The binder covers a patch of strands and loops on a DUF6978 family protein from Lactobacillales, possibly one domain of a longer chain. Lysines, arginines and histidines share this surface with a tyrosine and a few nonpolar loop residues. Every structure and outcome here is computed, and none rests on a binding measurement.

Target sequence: MDISNLTLQEVNQLIKSNKELIKEFPNQISLIGKIKDDTDVLGNFDGVEYKLHRYRHPLETDRYSIHLRFSNTNECLIRVDVNNGSHRNPDGTIVPPNHVHIYSTVKNCRRDAYAFPLPTEFTDLHSIITALNTFLVYNNIKEYSRR

Starting binder: QSAAEELLEVYDSGDKKELFEFILDLLKNVSIEELLEIIAAFAEKNADEDEKYDYKKLKKASENNPSKKTVAKFFYIFVDLDIEEYEELKKIAQ

Co-folded model of the target and the binder:
């Protein structure tokens, strides 16, 4: 598997692959204020390393983003954006908030160049807390467990 | 070295008290126009992709004759200050 040049089948395989957070989140989610952090994620069977990124706007607590990206390339595998603006796809279409970016195999485009409607699993978007839980389940990421 | 580079160095050091004191000194002693340039330069190097719309607002801010209170808000958006630090910046900016 070449992380720098995935096929659509490989992208889907990586999204669904068993992964785990290998440490606690660096910050607890407060009621208000900015969130901007990364947490290491490991593919349990393939050894692929990721960063789970959490962002929440400091003044607008319902405006946030969560992504999983490859540690070695910083290329996005999947990103969920809530209330964080519209997106223009390379084909000219405008995707309104809220949306998901999935690793694009299209040549000469950023890996996060295409946005799509959010998966139906993302039903409760009023806070980053519920969206994060859905994101972890959607990407098959086990929460950190102290041993 | 520029003030934006100093801000980035203090930010990267992880010393939150020094960072806040540095920003407080900037807000007290630097013109609004120069403050906006410092924040813009910091954000260009350090901002999350998810902050791009706020970055566009920052770049346009000089066209609207902003207050120091507005500048304090841009510091809060782009630098990892806590809410108590932001409230203190707003008081100084009045």
């Amino acid at each position: 598997m070449d992380i720098s040049n995935l096929t659509l089948q490989e992208v889907n395989q990586l999204i669904k692959s068993n992964k785990e957070l290998i440490k606690e989140f660096p910050n607890q989610i407060s009621l208000i204020g900015k969130i901007k952090d990364d947490t290491d994620v490991l593919g349990n069977f393939d050894g692929v390393e990721y960063k789970l990124h959490r962002y929440r706007h400091p003044l607008e607590t319902d405006r946030y983003s969560i992504h999983l990206r490859f540690s070695n390339t910083n290329e996005c595998l999947i990103r969920v954006d809530v209330n964080n603006g519209s997106h223009r796809n390379p084909d000219g279409t405008i995707v309104p908030p809220n949306h998901v970016h999935i690793y694009s195999t299209v040549k000469n485009c950023r890996r996060d160049a295409y946005a799509f409607p959010l998966p139906t699993e993302f039903t409760d978007l009023h806070s980053i807390i519920t969206a994060l839980n859905t994101f972890l389940v959607y990407n098959n990421i086990k929460e950190y467990s102290r041993r | 070295q520029s003030a934006a580079e100093e801000l980035l160095e203090v930010y990267d050091s992880g010393d939150k008290k020094e960072l806040f004191e540095f920003i407080l000194d900037l807000l007290k002693n630097v013109s609004i126009e120069e403050l906006l340039e410092i924040i813009a330069a910091f954000a260009e190097k350090n901002a999350d992709e998810d902050e791009k719309y706020d970055y566009k607002k920052l770049k346009k801010a000089s066209e609207n004759n902003p207050s120091k209170k507005t500048v304090a808000k841009f510091f809060y958006i782009f630098v990892d200050l806590d809410i108590e630090e932001y409230e203190e910046l707003k008081k100084i900016a009045q």

Each step mutates the running best, initially the starting binder, and is compared with it. Mutations always belong to the binder.

## Step 1: I23T

Problem: Would I23T, in helix 2, be a predicted gain or loss for binding to the target?

Solution: A large loss, leaving no reliable bound model. Binder Ile23 makes no lasting contact with the target, so the contacts do not explain the result. The starting binder stays the running best.

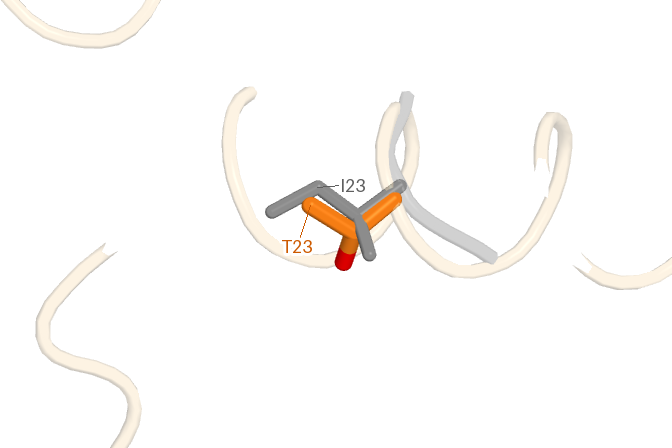
I23T is overlaid on the earlier pose, with no target residue near enough to draw; close-ups show old side chains in gray, new ones in orange and target residues in blue. Only one of the repeated predictions is pictured each time, with dashes for its possible hydrogen bonds; a bond that most other predictions lack is treated as absent in the text.

## Step 2: I77M

Problem: What is the predicted net effect on binding when the running best is altered to give the I77M variant?

Solution: A large net loss. In helix 5, binder Ile77 rests against target His57, Pro58 and Leu59, and its backbone hydrogen-bonds to target Lys34. Methionine is also hydrophobic, but longer and unbranched, and yields no dependable pose. Shape probably matters here, and isoleucine stays.

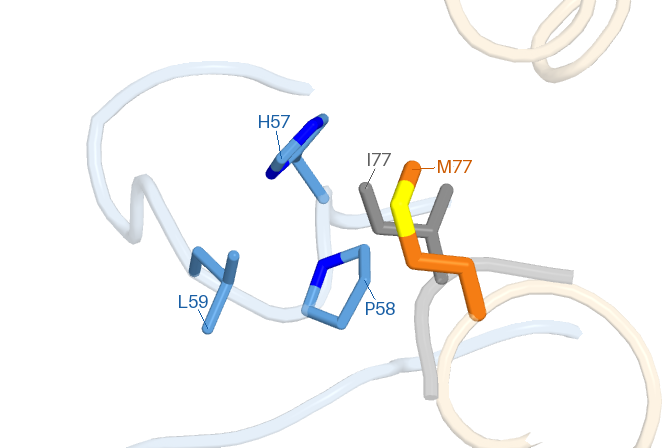
I77M is shown beside target His57, Pro58 and Leu59.

## Step 3: D50Y, Y76F, D80S

Problem: Do D50Y, Y76F and D80S together affect how the binder is predicted to bind?

Solution: They seem to: predicted binding weakens greatly. Replacing a loop aspartate, binder Tyr50 spreads over target His53, Tyr55, Ser65, His67 and Arg79, and hydrogen-bonds to His67 instead of Ser65. Binder Phe76 keeps the contact with target Pro58 and Leu59, while binder Ser80 reduces a salt bridge with target Lys34 to a hydrogen bond.

Binder Glu49 gains a salt bridge to target Arg110, but binder Ile77 slips off target His57 and Leu59. No single mutation can be blamed, and all are dropped.

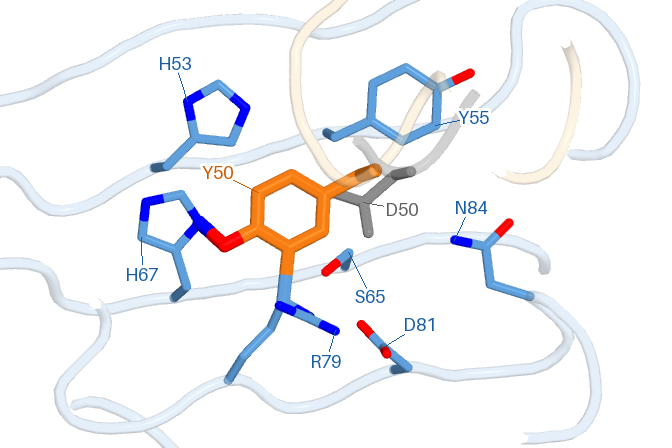
D50Y is shown among target His53, Tyr55, Ser65, His67, Arg79, Asp81 and Asn84.

## Step 4: Y53S, I77W, Y86R

Problem: Would Y53S, I77W and Y86R together be a gain or a loss for predicted binding?

Solution: A large loss, with no trustworthy complex. Serine removes the binder's Tyr53 ring from target Asn84 and Gly85, tryptophan adds bulk where binder Ile77 meets the target's Pro58 loop, and arginine replaces binder Tyr86, which only grazes target Leu59. Their effects cannot be separated here, and none is kept.

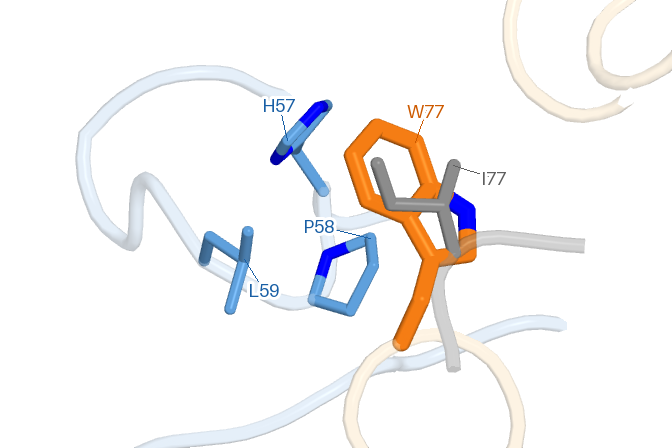
I77W is shown with target His57, Pro58 and Leu59.

## Step 5: D54R

Problem: What net effect on binding is expected from D54R, in helix 4?

Solution: A large net loss. Binder Asp54 hydrogen-bonds to target His57 and forms a salt bridge with target Arg63. The variant cannot be placed with confidence, plausibly because a long, positive side chain now faces the target's arginine. Aspartate stays.

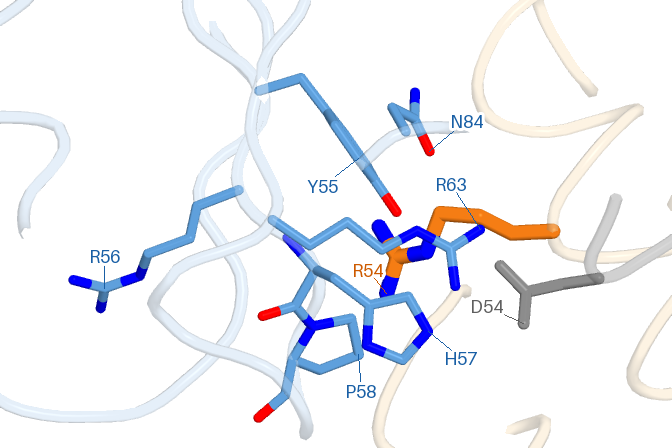
D54R is overlaid on the earlier pose near target Tyr55, Arg56, His57, Pro58, Arg63 and Asn84.

## Step 6: Y53L

Problem: Does Y53L, in helix 4, affect how the binder is predicted to bind?

Solution: It seems to: predicted binding improves. Binder Tyr53 lies against target Asn84 and Gly85 and hydrogen-bonds to the backbone of target Ser86. Leucine gives up that bond and settles against target Arg63 and Asn84. A smaller aliphatic side chain may fit this spot more comfortably than a rigid ring. The Y53L variant becomes the running best.

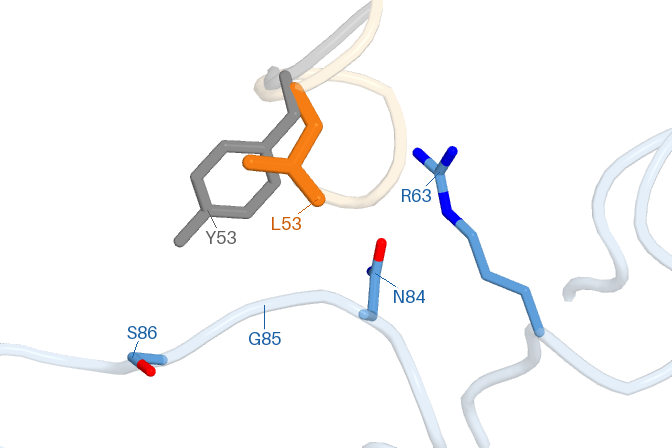
Y53L is shown near target Arg63, Asn84, Gly85 and Ser86.

## Step 7: I77W

Problem: Would I77W on its own be a predicted gain or loss for binding?

Solution: A large loss, with no convincing pose. The indole is probably too bulky to take binder Ile77's place against target His57, Pro58 and Leu59. This mutation could by itself account for step 4, and it is discarded.

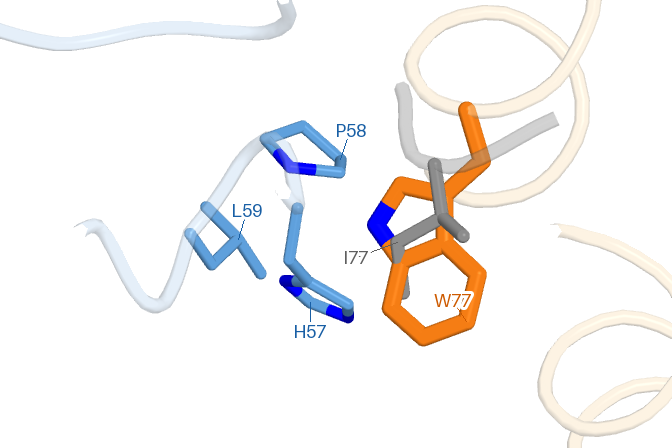
I77W is shown next to target His57, Pro58 and Leu59.

## Step 8: I23T, F74Y, I83V

Problem: What is the predicted net effect on binding of combining I23T, F74Y and I83V?

Solution: A net gain. Binder positions 23 and 74 make no persistent target contact before or after, and in helix 6, binder Val83 touches target Ile32 just as isoleucine does. The contacts neither explain the gain nor single out a mutation. I23T fares badly alone in step 1, so its effect apparently depends on the surrounding sequence. All three mutations join Y53L in the running best.

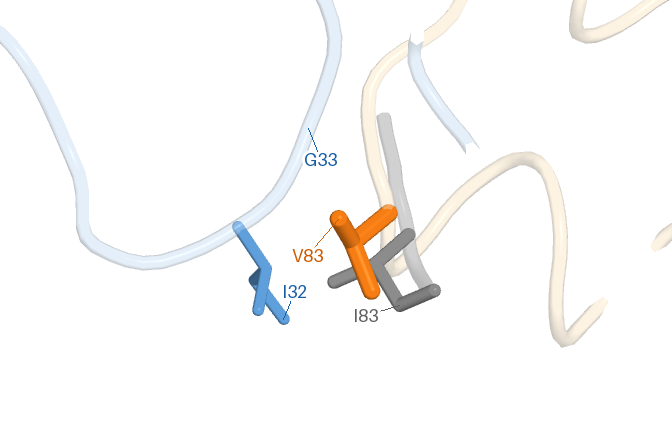
I83V is shown beside target Ile32 and Gly33.

## Step 9: Y11K, T23V, L53K

Problem: Do Y11K, T23V and L53K together affect predicted binding?

Solution: They don't appear to. Binder Lys53 trades leucine's contact with target Arg63 for a hydrogen bond to the backbone of target Asn84, while binder Asp50 loses its own backbone bond to that residue. Binder Lys11 gives up tyrosine's faint touch on target Lys36, binder position 23 stays out of contact, and binder Ile77 leaves target Pro58. Gains and losses may cancel, and the running best is unchanged.

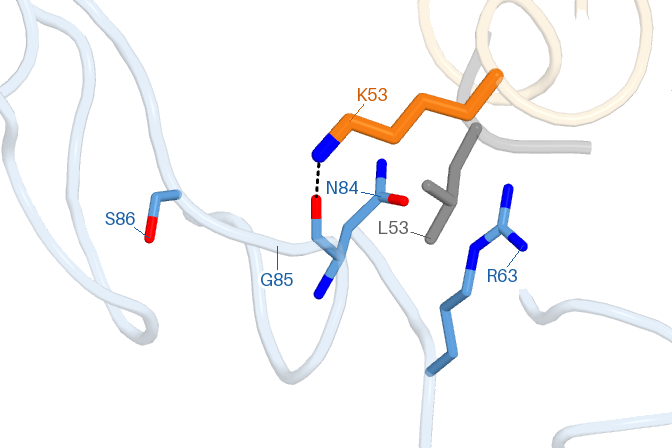
L53K is shown near target Arg63, Asn84, Gly85 and Ser86.

## Step 10: L53Y, Y76I, V83L

Problem: Would L53Y, Y76I and V83L together be a gain or a loss for modelled binding?

Solution: A loss. Binder Tyr53 touches target Asn84 and Gly85 as well as Arg63, and binder Leu83 still meets target Ile32. Binder Ile76, however, holds only target Leu59, where tyrosine also covers Pro58. New salt bridges to target Lys36 and Arg110 do not rescue the variant. Undoing the favorable Y53L and shrinking residue 76 are both plausible causes, and the set is dropped.

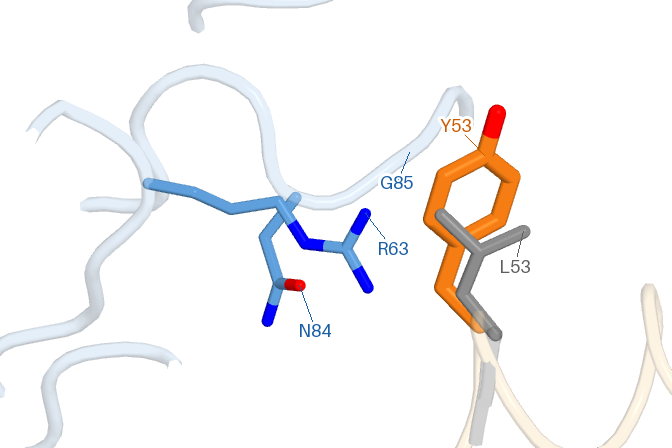
L53Y is shown with target Arg63, Asn84 and Gly85.

## Step 11: I77H

Problem: What net effect on binding is predicted for the I77H variant?

Solution: A large net loss, with no credible bound arrangement. A flat, polar ring replaces binder Ile77 against target His57, Pro58 and Leu59. Taken with methionine and tryptophan, this suggests that the site needs a compact, branched hydrocarbon. Isoleucine stays.

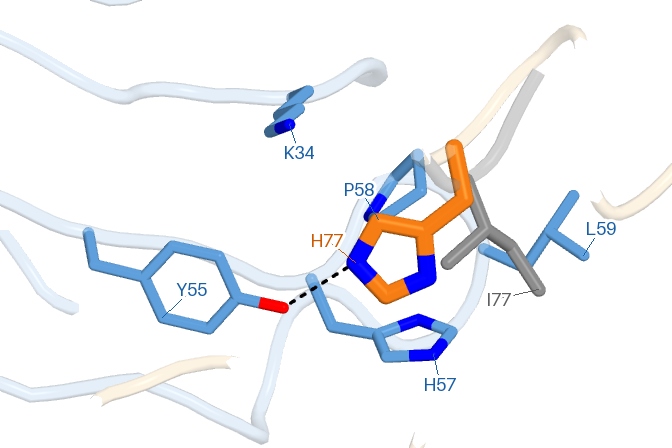
I77H is shown among target Lys34, Tyr55, His57, Pro58 and Leu59.

## Step 12: Y76W

Problem: Does Y76W, in helix 5, affect how the binder is expected to bind?

Solution: It seems to: predicted binding weakens greatly. Binder Trp76 still lies on target Pro58 and Leu59, but its neighbor Ile77 loses contact with target His57 and Leu59, as in step 3. The larger ring may prop the helix away from this loop. Tyrosine stays.

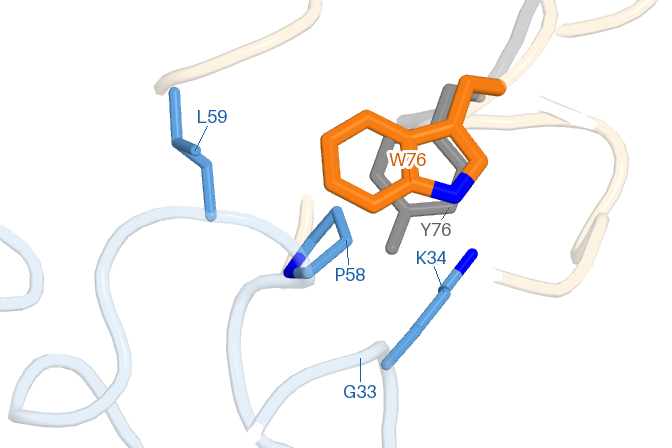
Y76W is shown near target Gly33, Lys34, Pro58 and Leu59.

## Step 13: E49Q, D50E, D54H

Problem: Would E49Q, D50E and D54H together be a predicted gain or loss for binding?

Solution: A large loss, leaving the pose uncertain. Glutamine removes the like-charge pairing of binder Glu49 with target Asp112. But D50E lengthens a side chain that hydrogen-bonds to target His53 and Ser65, and D54H removes the charge that pairs with target Arg63. Step 5 makes D54H a suspect, though it is not tested alone. None is kept.

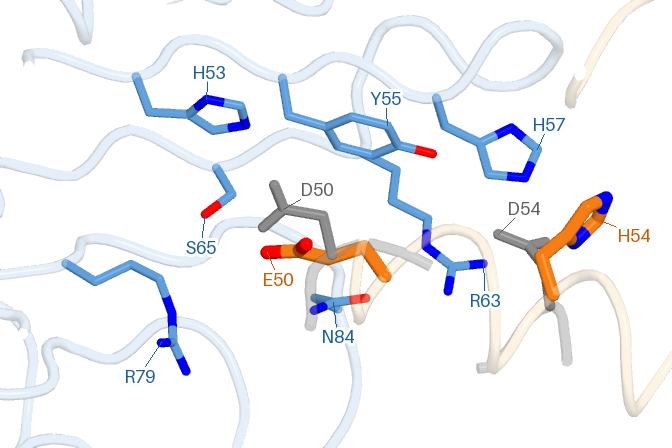
D50E and D54H are shown among target His53, Tyr55, His57, Arg63, Ser65, Arg79 and Asn84.

## Step 14: D80E

Problem: What is the computed net effect on binding of the loop mutation D80E?

Solution: A net loss. Binder Asp80 leans on target Lys34 and forms a salt bridge with it. Glutamate still touches Lys34, but its salt bridge moves to target Lys36. Since the charge is unchanged, the shorter reach probably suits the site better. Aspartate stays.

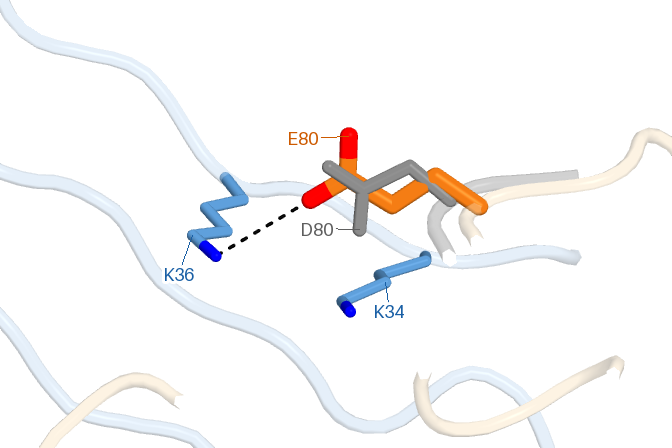
D80E is shown with target Lys34 and Lys36.

## Step 15: D50Y

Problem: Does D50Y on its own affect predicted binding?

Solution: It seems to: predicted binding weakens. Binder Asp50 hydrogen-bonds to target His53 and Ser65, despite lying near the like-charged target Asp81. Tyrosine covers target His53, Tyr55, Ser65 and Arg79 and bonds to target His67 instead, while binder Leu53 leaves target Arg63. The broader contact apparently does not repay the loss of a small acid in basic surroundings. Aspartate stays.

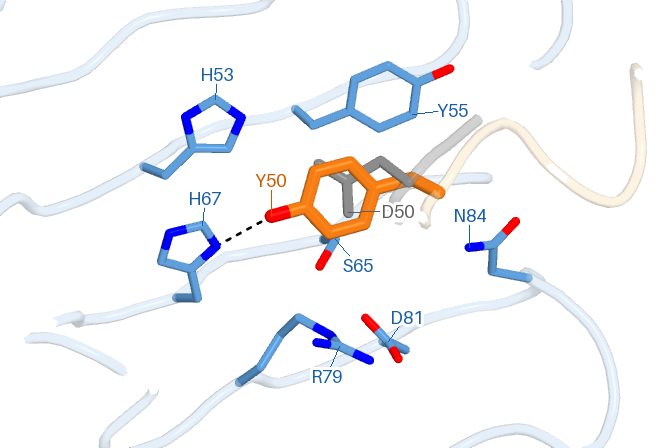
D50Y is shown near target His53, Tyr55, Ser65, His67, Arg79, Asp81 and Asn84.

## Step 16: L53F

Problem: Would L53F be a gain or a loss for predicted binding?

Solution: A loss. Binder Leu53 rests on target Arg63, whereas phenylalanine lies on target Asn84 and Gly85, much like the original tyrosine. Binder Asp50 also loses its backbone hydrogen bond to target Asn84. Both aromatics trail leucine, which points to the ring itself as the drawback. Leucine stays.

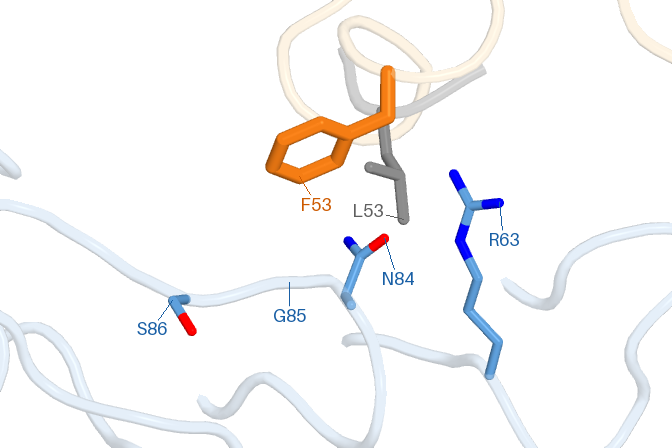
L53F is shown beside target Arg63, Asn84, Gly85 and Ser86.

## Step 17: E33K

Problem: What net effect on binding is expected from E33K, in helix 3?

Solution: A net gain. Neither glutamate nor lysine at binder position 33 holds a contact with the target, so the effect is presumably indirect. Binder Asp48 and Asp50 gain salt bridges to target Lys36, while Asp50 moves away from target Asp81 and loses its bond to target Ser65. These shifts may help, but why the mutation produces them is unclear. E33K is carried forward.

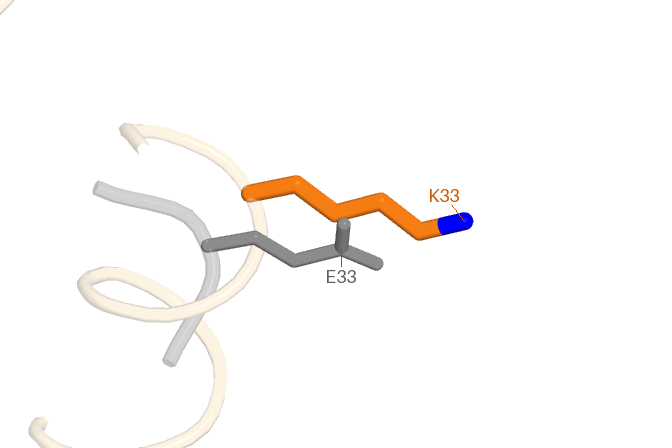
E33K is shown with no target residue close enough to draw.

## What the target wants

The overall best design carries I23T, E33K, Y53L, F74Y and I83V. It is predicted to bind far better than the starting binder, with a confidently modelled interface.

Final binder: QSAAEELLEVYDSGDKKELFEFTLDLLKNVSIKELLEIIAAFAEKNADEDEKLDYKKLKKASENNPSKKTVAKYFYIFVDLDVEEYEELKKIAQ

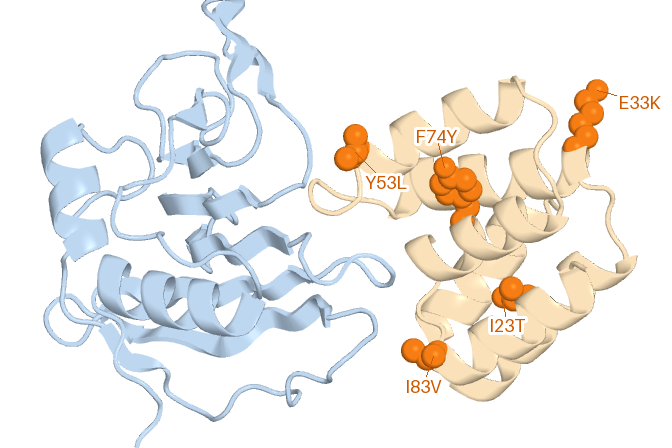
The final complex shows the target in pale blue and the binder in pale orange, with side chains that differ from the start as orange spheres.

The predictions favor acidic side chains facing the target's basic residues. Binder Asp48, Asp50 and Glu51 pair with target Lys36, binder Glu51 and Asp80 with target Lys34, and binder Glu49 with target Arg110. Binder Asp54 engages target His57 and Arg63. Short aspartates are preferred at positions 50, 54 and 80.

They also favor nonpolar side chains of well-matched size: binder Ile77 and Tyr76 on the target's Pro58 and Leu59, binder Leu53 against target Arg63 and Asn84, and binder Val83 on target Ile32, although valine is never tested alone. Binder position 77 tolerates none of the replacements tried.

The predictions argue against aromatic rings at binder positions 50 and 53, tryptophan at 76 or 77, a positive charge at 54 and a longer acid at 80. Mutations away from the interface can shift predicted binding either way, so each needs judging in the sequence that carries it.